# Shaping a Nanobody to the Surface of PaaI

An arginine, long and positively charged, rose from a β-strand in the middle of the modelled binding site on PaaI, a bacterial phenylacetic acid degradation protein. Around it lay other charged side chains, a few hydrophobic ones and loops containing glycine and proline. The binder was a nanobody with three variable loops, CDR1 to CDR3.

Target sequence: MTVERVRDFIMARDTFAQHLGMSLDEVREGFARATMPVDDRHRNGVGLVHGGAIFALADLAFAAAANTSGVVSLSLTASISFLNAGRKGPLAAEAREISATKRIATYEVRVLDGEGTLLALCQATAYRKSHPIPEDDEEGKATS

Starting nanobody: EVQLVESGGGLVQAGGSLRLSCVASGIIIRKSFMAWYRQPPGNERDWVATIVSPYTYYADSVKGRFTVSRDNAKNTLYLQMNSLEPEDTATYYCWDFTNRIWGQGTLVTVSS

The two are predicted to dock like this:
């Protein structure tokens, strides 16, 4: 699967992200940005942006960035710190590859609101499988 | 390297309109995460509007009066400001969240 097709492949299959109104704005080698509006679907019981919604956005960006490697990548670990309360959208998550071996790649994901406040910082790892992405399925399947 | 250059500021009477431009080099803004901020004289820099495809978002004080947009052919971000008020007087900056780069600013003065 080419880098150009990763965005469309993930978004066609991730119905959870679709339900939350998420989009992949940019995907390039080792980088992705995901965006999400904030409305009632995303709020917790006290009216702040739900930590789960913040993590889901970070996870989408991470999955997109990880799948730019040219092989199938699976989520291995993720750790998130919630640094500031989320109040208004939009939110954007930017995932960047910070280190990689043949099998393990590590990403940093920063989640920002529309005013530039850092809401969360996430570190995630992906396990890179040995299989190349199939050439016959250009709009193919991904495992996240 | 990313550079951002704002223009289009000036003196305008209350009720008037201006369009600010932010010309980017070193990136293609079609897929960028960018914002306009403003700094009123003697005050802190305040958020005005954000564009990150497909969304645009606005501070409450400018909703309905200001519109952020982009022209991909010119690699330019715009801020259309209508129904200007003296409280809109500020230096306006564009900001790229991804590269963490500010433009130099363009001054808007709204007279009574």
């Amino acid at each position: 699967m080419t880098v150009e097709r990763v965005r469309d492949f993930i978004m066609a299959r991730d119905t959870f992200a679709q339900h939350l109104g998420m989009s992949l704005d940019e995907v390039r080698e080792g980088f992705a940005r995901a965006t999400m509006p904030v409305d009632d679907r995303h709020r917790n019981g006290v009216g702040l942006v739900h930590g789960g919604a913040i993590f889901a956005l970070a996870d989408l960006a991470f999955a997109a960035a990880a799948n730019t490697s040219g092989v199938v990548s699976l989520s291995l670990t993720a750790s998130i710190s919630f640094l500031n309360a989320g109040r208004k959208g939009p939110l954007a998550a930017e995932a960047r590859e910070i280190s990689a071996t043949k099998r393990i790649a590590t990403y940093e994901v920063r989640v920002l609101d529309g005013e530039g406040t850092l809401l969360a910082l996430c570190q995630a790892t992906a396990y890179r499988k040995s299989h190349p992405i199939p050439e016959d399925d250009e709009e193919g399947k991904a495992t996240s | 390297e990313v550079q951002l250059v704002e223009s289009g500021g000036g003196l305008v009477q209350a009720g008037g309109s201006l369009r600010l431009s932010c010309v980017a080099s070193g990136i293609i803004i079609r897929k960028s995460f960018m914002a306009w901020y403003r700094q009123p004289p003697g005050n802190e820099r305040d958020w005005v509007a954000t564009i990150v495809s497909p969304y645009t978002y606005y501070a409450d004080s400018v909703k309905g009066r200001f519109t952020v947009s982009r022209d991909n052919a010119k690699n330019t971000l715009y801020l259309q400001m209508n129904s200007l008020e003296p409280e809109d007087t500020a230096t306006y900056y564009c900001w790229d969240f991804t590269n963490r780069i500010w433009g130099q600013g363009t001054l808007v003065t709204v007279s009574s």

Every structure and outcome here came from computer prediction, and none from an assay. Each round mutated the baseline, the best nanobody so far, and was judged against it. Residues are numbered sequentially along each chain, without an antibody numbering scheme.

## CDR2 and CDR3 over the strands

Round 1 put tryptophan in place of Val52, a CDR2 residue that grazed the target's Asp25, Arg33 and Thr35. The variant was dropped, being predicted to bind far worse. No reliable pose emerged, and the likely reason was that the large indole ring had too little room against the strands.

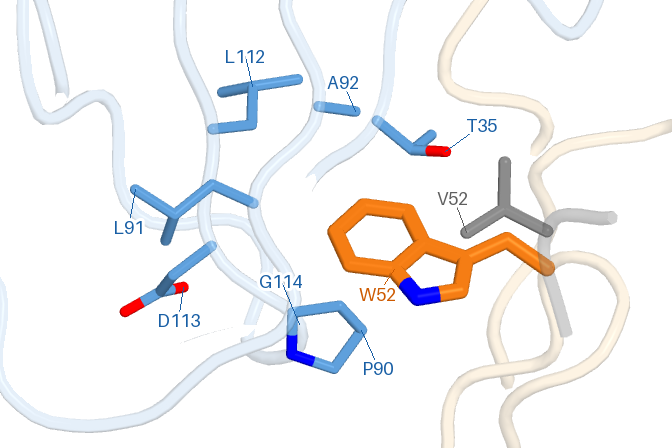
Tryptophan in place of Val52 near target Thr35, Pro90 and Ala92, with the old side chain gray, the new one orange and target residues blue. The close-ups each come from a single predicted structure, whose polar contacts are dashed; the discussion ignores those that don't recur across predictions.

Round 2 combined aspartate in place of Ser53, serine in place of Pro54, isoleucine in place of Thr98 and serine in place of Arg100. In CDR2, Ser53 brushed target Asp25 and Thr35, while Pro54 had no steady partner. In CDR3, Thr98 packed against target Phe31 and Glu94 and hydrogen-bonded to Arg33, Glu94 and, through backbone, Arg96. Arg100 leaned on the target's like-charged Arg110. Predicted affinity was greatly reduced, and the complex became uncertain. Losing the threonine hydroxyl was one possible cause among the four mutations.

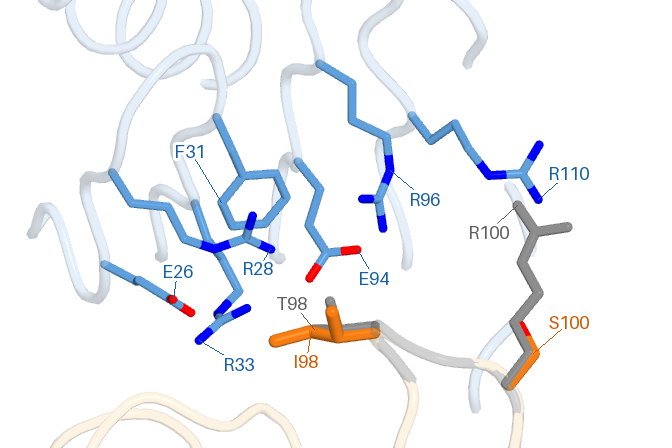
Isoleucine in place of Thr98 and serine in place of Arg100, overlaid on the baseline pose with target Arg33, Glu94 and Arg110.

Round 3 placed glycine alone in place of Thr98, removing the side chain that met target Phe31, Arg33 and Glu94. The modelled grip loosened sharply, leaving no dependable pose. Glycine has neither a hydroxyl for hydrogen bonding nor a methyl group for packing, and its flexibility may also have unsettled the loop.

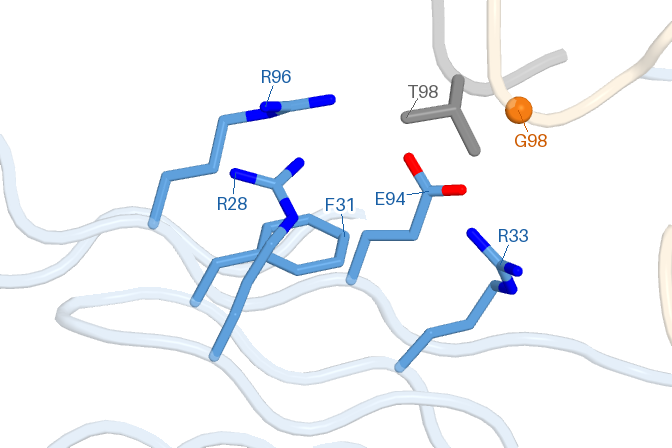
Glycine in place of Thr98, with target Phe31, Arg33 and Glu94.

## CDR1 and the rim of the site

Round 4 tested leucine in place of the binder's Phe33, whose ring lay in CDR1 against target Arg33, Ala92 and Leu112. The computed effect was a large reduction in binding, with no clear placement on the target. Hydrophobicity alone appeared insufficient. A flat ring can cover this patch and lie along an arginine in a way that branched leucine probably could not.

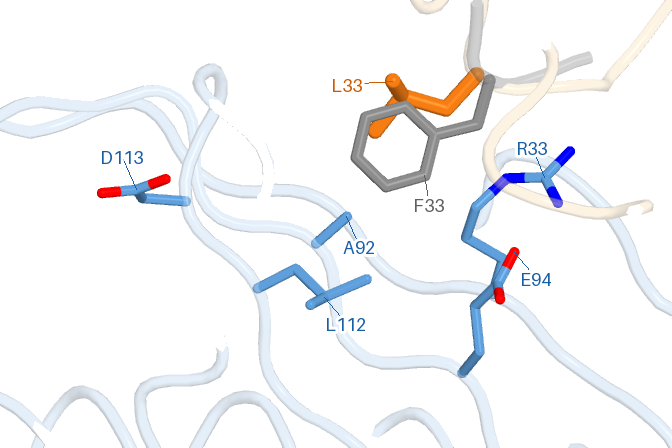
Leucine in place of Phe33, overlaid on the baseline pose with target Arg33, Ala92 and Leu112.

Round 5 introduced glutamate in place of Ser32, tryptophan in place of Tyr55, phenylalanine in place of Tyr57 and glutamine in place of Phe97. Ser32 had lightly touched target Arg33, and Tyr55 the stretch from Thr35 to Pro37. Tyr57 had rested on target Gly89 and Pro90, and Phe97 on Gly116. Against the baseline, this variant was predicted to be much the weaker binder. It had no settled pose, and the loss could not be traced to any one mutation.

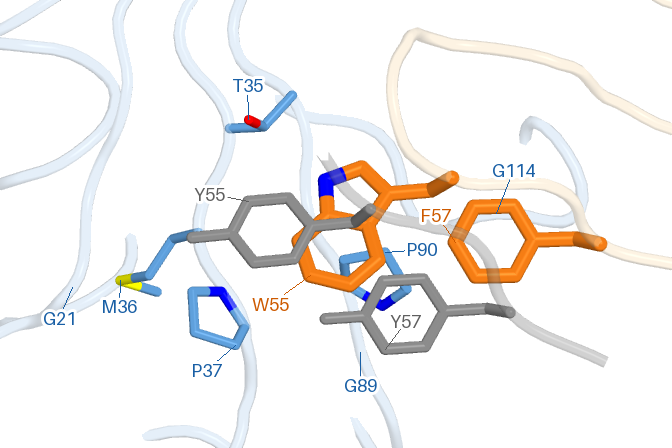
Tryptophan in place of Tyr55 and phenylalanine in place of Tyr57, with target Thr35, Pro37, Gly89 and Pro90.

Round 6 put glycine in place of Ser53, which only skimmed target Asp25 and Thr35. This was a stronger predicted hit, and it became the baseline. Gly53 kept just a faint touch on Asp25, so its own contacts did not explain the gain. Glycine may have let CDR2 turn more comfortably, since neighbouring Tyr55 now packed against target Thr35, Pro37 and Pro90.

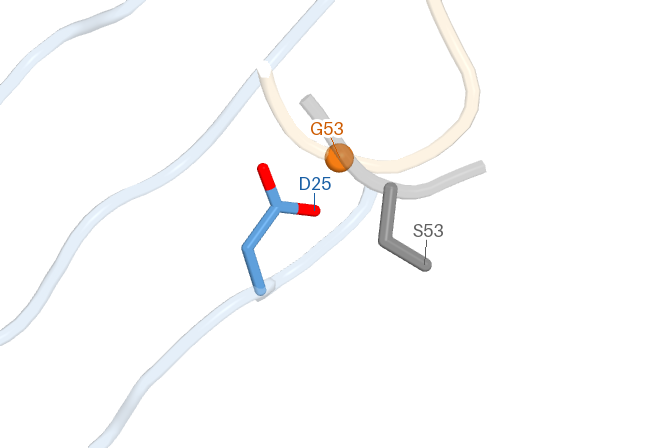
Glycine in place of Ser53, with target Asp25.

Round 7 brought aspartate in place of Lys31, lysine in place of Ser32, valine in place of Phe33 and lysine in place of Tyr55. Lys31 now lay against target Glu26 and made a backbone hydrogen bond to Arg33, which Ser32 grazed. Phe33 covered target Arg33, Ala92, Glu94 and Leu112, and Tyr55 held its new packing. The variant was discarded for far worse predicted binding and could not be placed reliably. Two lost rings and an acid introduced beside target Glu26 were all plausible causes.

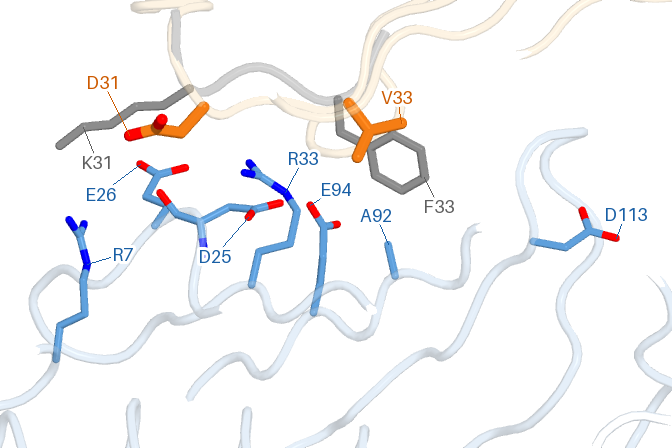
Valine in place of Phe33 and aspartate in place of Lys31, overlaid on the baseline pose with target Glu26, Arg33 and Ala92.

## CDR3 among the charged residues

Round 8 tried phenylalanine in place of Thr98, which in this baseline still packed against target Phe31 and Glu94 and hydrogen-bonded to Glu94 and Arg96. Computed affinity fell steeply, and no convincing complex formed. A ring might have paired with the target's Phe31, but it offered Glu94 no hydroxyl and was probably too bulky.

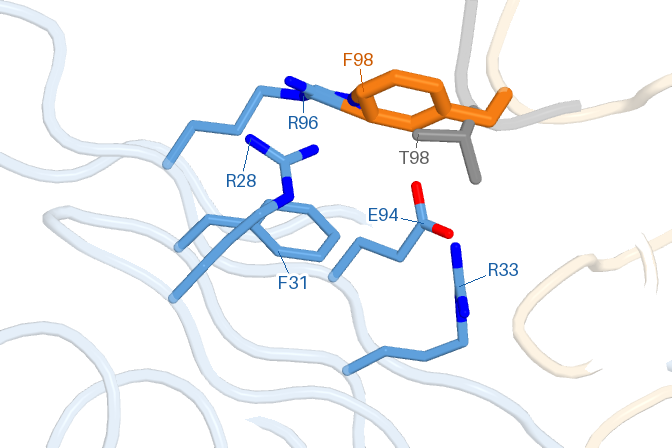
Phenylalanine in place of Thr98, with target Phe31, Glu94 and Arg96.

Round 9 set tryptophan in place of Thr98, amid the same target residues. The predicted hold on PaaI slackened greatly, again without a trustworthy pose. Tryptophan can donate a hydrogen bond, but its donor sits on a large, rigid ring, presumably ill placed to stand in for the compact hydroxyl.

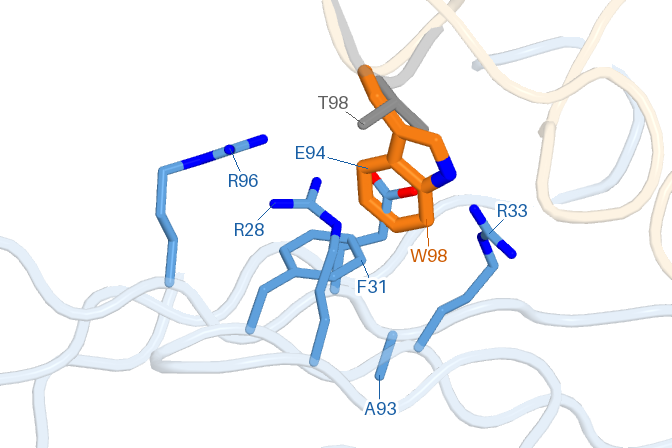
Tryptophan in place of Thr98, overlaid on the baseline pose with target Phe31, Arg33 and Glu94.

Round 10 used aspartate in place of Thr98, between the target's Glu94 and its nearby arginines. The mutation strongly reduced modelled binding and left the pose unresolved. Aspartate was about the right size, but it would bring a negative charge to Glu94 where threonine could donate a hydrogen bond. Taken together, the substitutions suggested a need for both small size and a neutral donor.

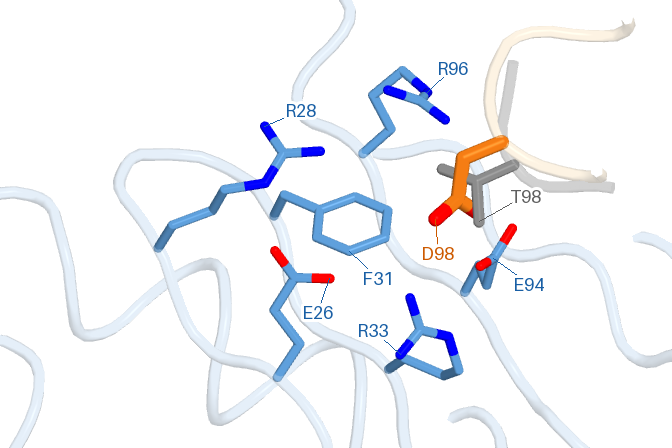
Aspartate in place of Thr98, overlaid on the baseline pose with target Arg33, Glu94 and Arg96.

Round 11 put phenylalanine in place of Arg100, whose positive charge sat close to target Arg110. The variant was predicted to be the weaker binder, though by less than in the earlier losses. Phe100 made only glancing contact with Arg110. Removing a like charge was apparently not enough, perhaps because the ring gained little packing and was left facing water.

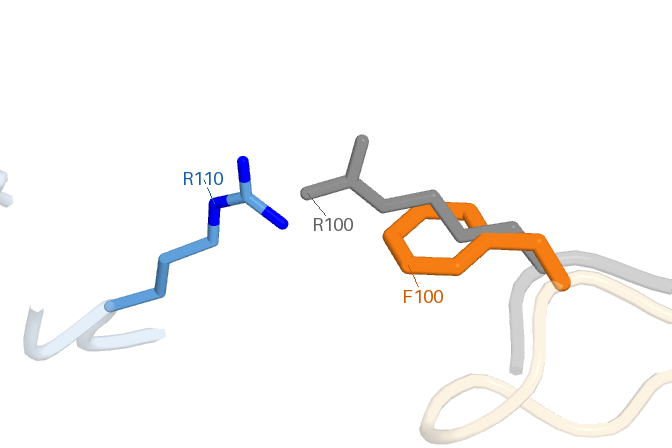
Phenylalanine in place of Arg100, with target Arg110.

## The loops at the edges of the site

Round 12 combined asparagine in place of Lys31, lysine in place of Phe33, histidine in place of Thr50 and asparagine in place of Phe97. Lys31 had met target Glu26 and Arg33, and Phe33 the patch around Ala92 and Leu112. Thr50 had packed against target Gly114 and hydrogen-bonded to its backbone, while Phe97 lay on Gly116. The result was a far weaker predicted hit with no credible pose. Lysine on a hydrophobic patch beside an arginine looked unfavorable, although the other three mutations may have contributed.

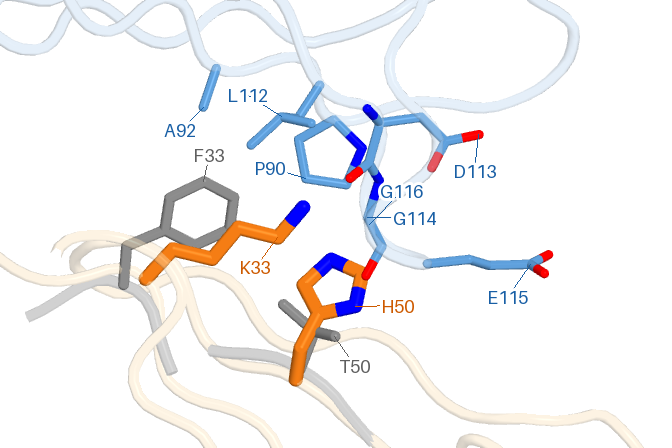
Lysine in place of Phe33 and histidine in place of Thr50, overlaid on the baseline pose with target Ala92, Leu112 and Gly114.

Round 13 tested tyrosine in place of Lys31, the CDR1 residue lying on target Glu26 with a backbone bond to Arg33. The variant was kept as the baseline, since it was predicted to bind better. Tyr31 made the same contacts, which left the gain unexplained. Shedding a positive charge may have helped, as the lysine had been near target Arg7 in the starting model.

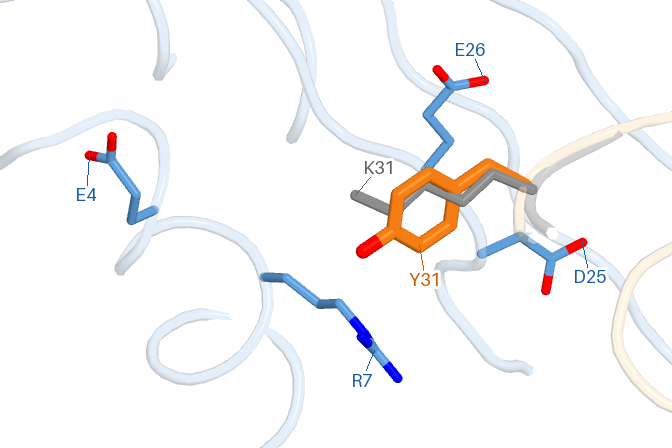
Tyrosine in place of Lys31, with target Arg7, Asp25 and Glu26.

Round 14 introduced lysine in place of Ser32, proline in place of Val52, glycine in place of Pro54 and glutamine in place of Tyr55. The first three had made only light contacts, around target Asp25, Arg33 and Thr35, whereas Tyr55 packed against Thr35, Pro37 and Pro90. Predicted affinity dropped heavily, and no stable placement was found. Moving a proline could have reshaped CDR2, and the tyrosine ring was gone too, but these effects could not be separated.

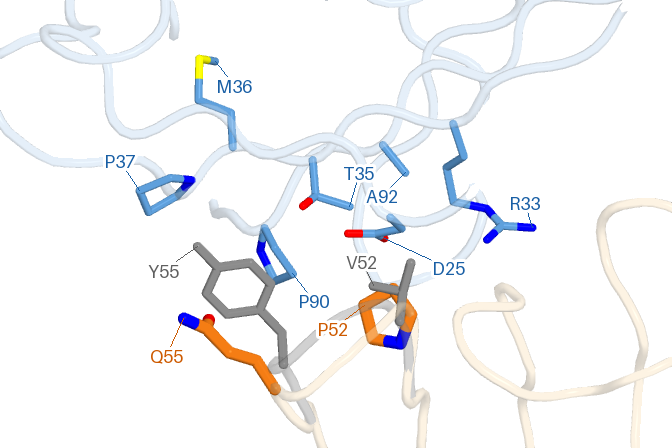
Proline in place of Val52 and glutamine in place of Tyr55, overlaid on the baseline pose with target Thr35, Pro37 and Pro90.

Round 15 put leucine in place of Tyr57, which by then spanned target Lys88, Pro90, Gly114 and Glu115. The modelled grip tightened, and Leu57 entered the baseline. It touched only Pro90 and Gly114. A compact hydrophobic side chain probably fitted better between these two loops, even though it reached fewer residues.

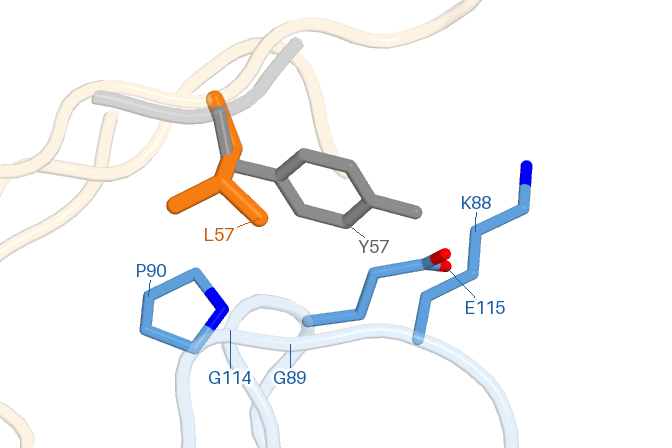
Leucine in place of Tyr57, with target Lys88, Pro90, Gly114 and Glu115.

Round 16 placed threonine in place of Tyr31, which packed against target Glu26 and bonded through backbone to Arg33. This did essentially nothing to predicted binding, and the baseline kept its tyrosine. Thr31 preserved both contacts, suggesting that the gain in round 13 had not depended on an aromatic ring.

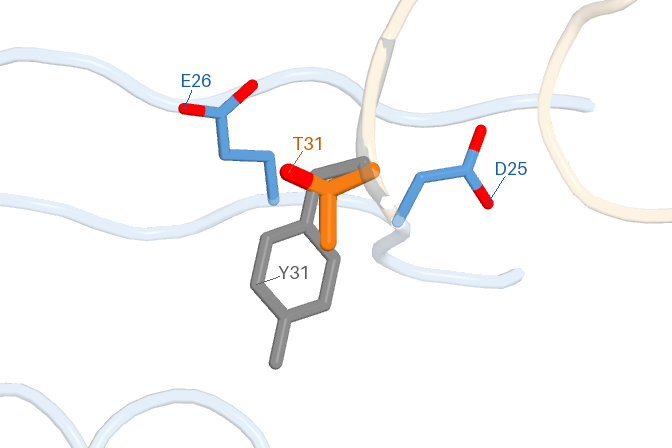
Threonine in place of Tyr31, with target Asp25 and Glu26.

Round 17 combined threonine in place of Ile28, threonine in place of Tyr31, lysine in place of Pro54 and glutamate in place of Arg100. Ile28 had no steady partner, Tyr31 met target Glu26 and Arg33, Pro54 brushed Asp25 and Thr35, and Arg100 faced Arg110. The variant was predicted to be the stronger binder, and all four mutations were carried forward. Thr28 and Lys54 made no lasting contacts, Thr31 kept the existing ones, and Glu100 formed a salt bridge with target Arg110. Turning repulsion into attraction was the likeliest explanation, but Glu100 was never tested alone.

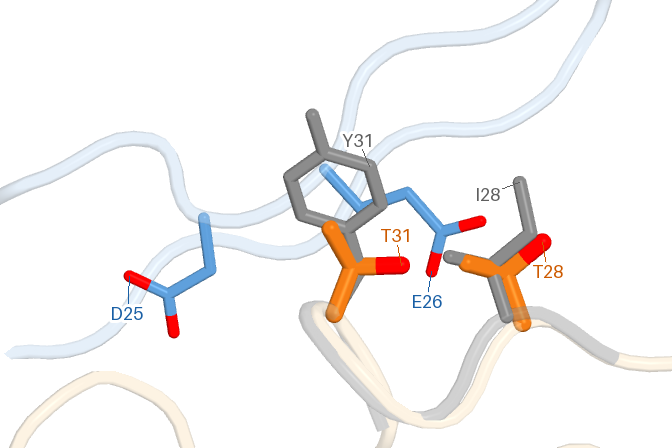
Threonine in place of both Tyr31 and Ile28, with target Asp25 and Glu26.

## The assembled interface

The round 17 design was the best overall, with a confidently modelled interface and far better predicted binding than the starting nanobody. It differed from the start at Thr28, Thr31, Gly53, Lys54, Leu57 and Glu100.

Final nanobody: EVQLVESGGGLVQAGGSLRLSCVASGITIRTSFMAWYRQPPGNERDWVATIVGKYTLYADSVKGRFTVSRDNAKNTLYLQMNSLEPEDTATYYCWDFTNEIWGQGTLVTVSS

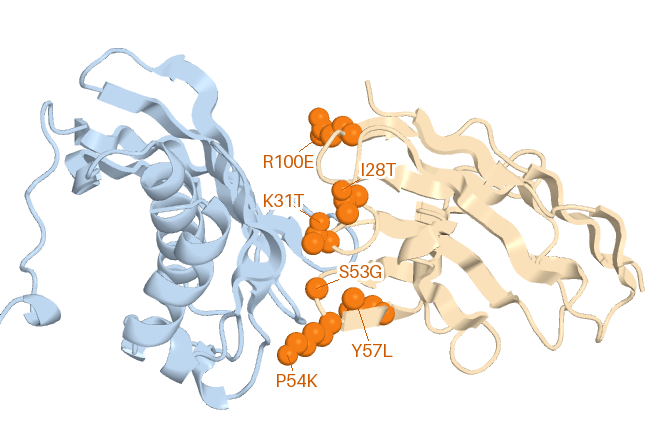
The whole final complex, with the target pale blue, the binder pale orange and side chains that differ from the start as orange spheres.

## What PaaI asks of a binder

The predictions favored two anchors. One was an aromatic ring at binder position 33, over target Arg33, Ala92 and Leu112. The other was threonine at 98, small enough to sit by target Phe31 and able to hydrogen-bond to Glu94.

Around them, the models preferred glycine at binder position 53, leucine at 57 against target Pro90 and Gly114, and neutral tyrosine or threonine at 31. An acid at 100, opposite target Arg110, was probably useful too. Further contacts in the final model were never tested singly. Binder Thr50 and framework Tyr37 hydrogen-bonded to the backbone of target Gly114 and Glu115, Trp47 packed on Glu115, Tyr55 on Pro90, and Phe97 on Leu112, Glu115 and Gly116.

The predictions argued against great bulk at binder position 52, trading the ring at 33 for leucine, and placing a ring at 100. At 98, they disfavored a ring, an acid or the loss of the side chain. Every multiple mutation that disturbed an anchor also lost heavily, so the favored course was to preserve the centre and adjust shape and charge at the rim.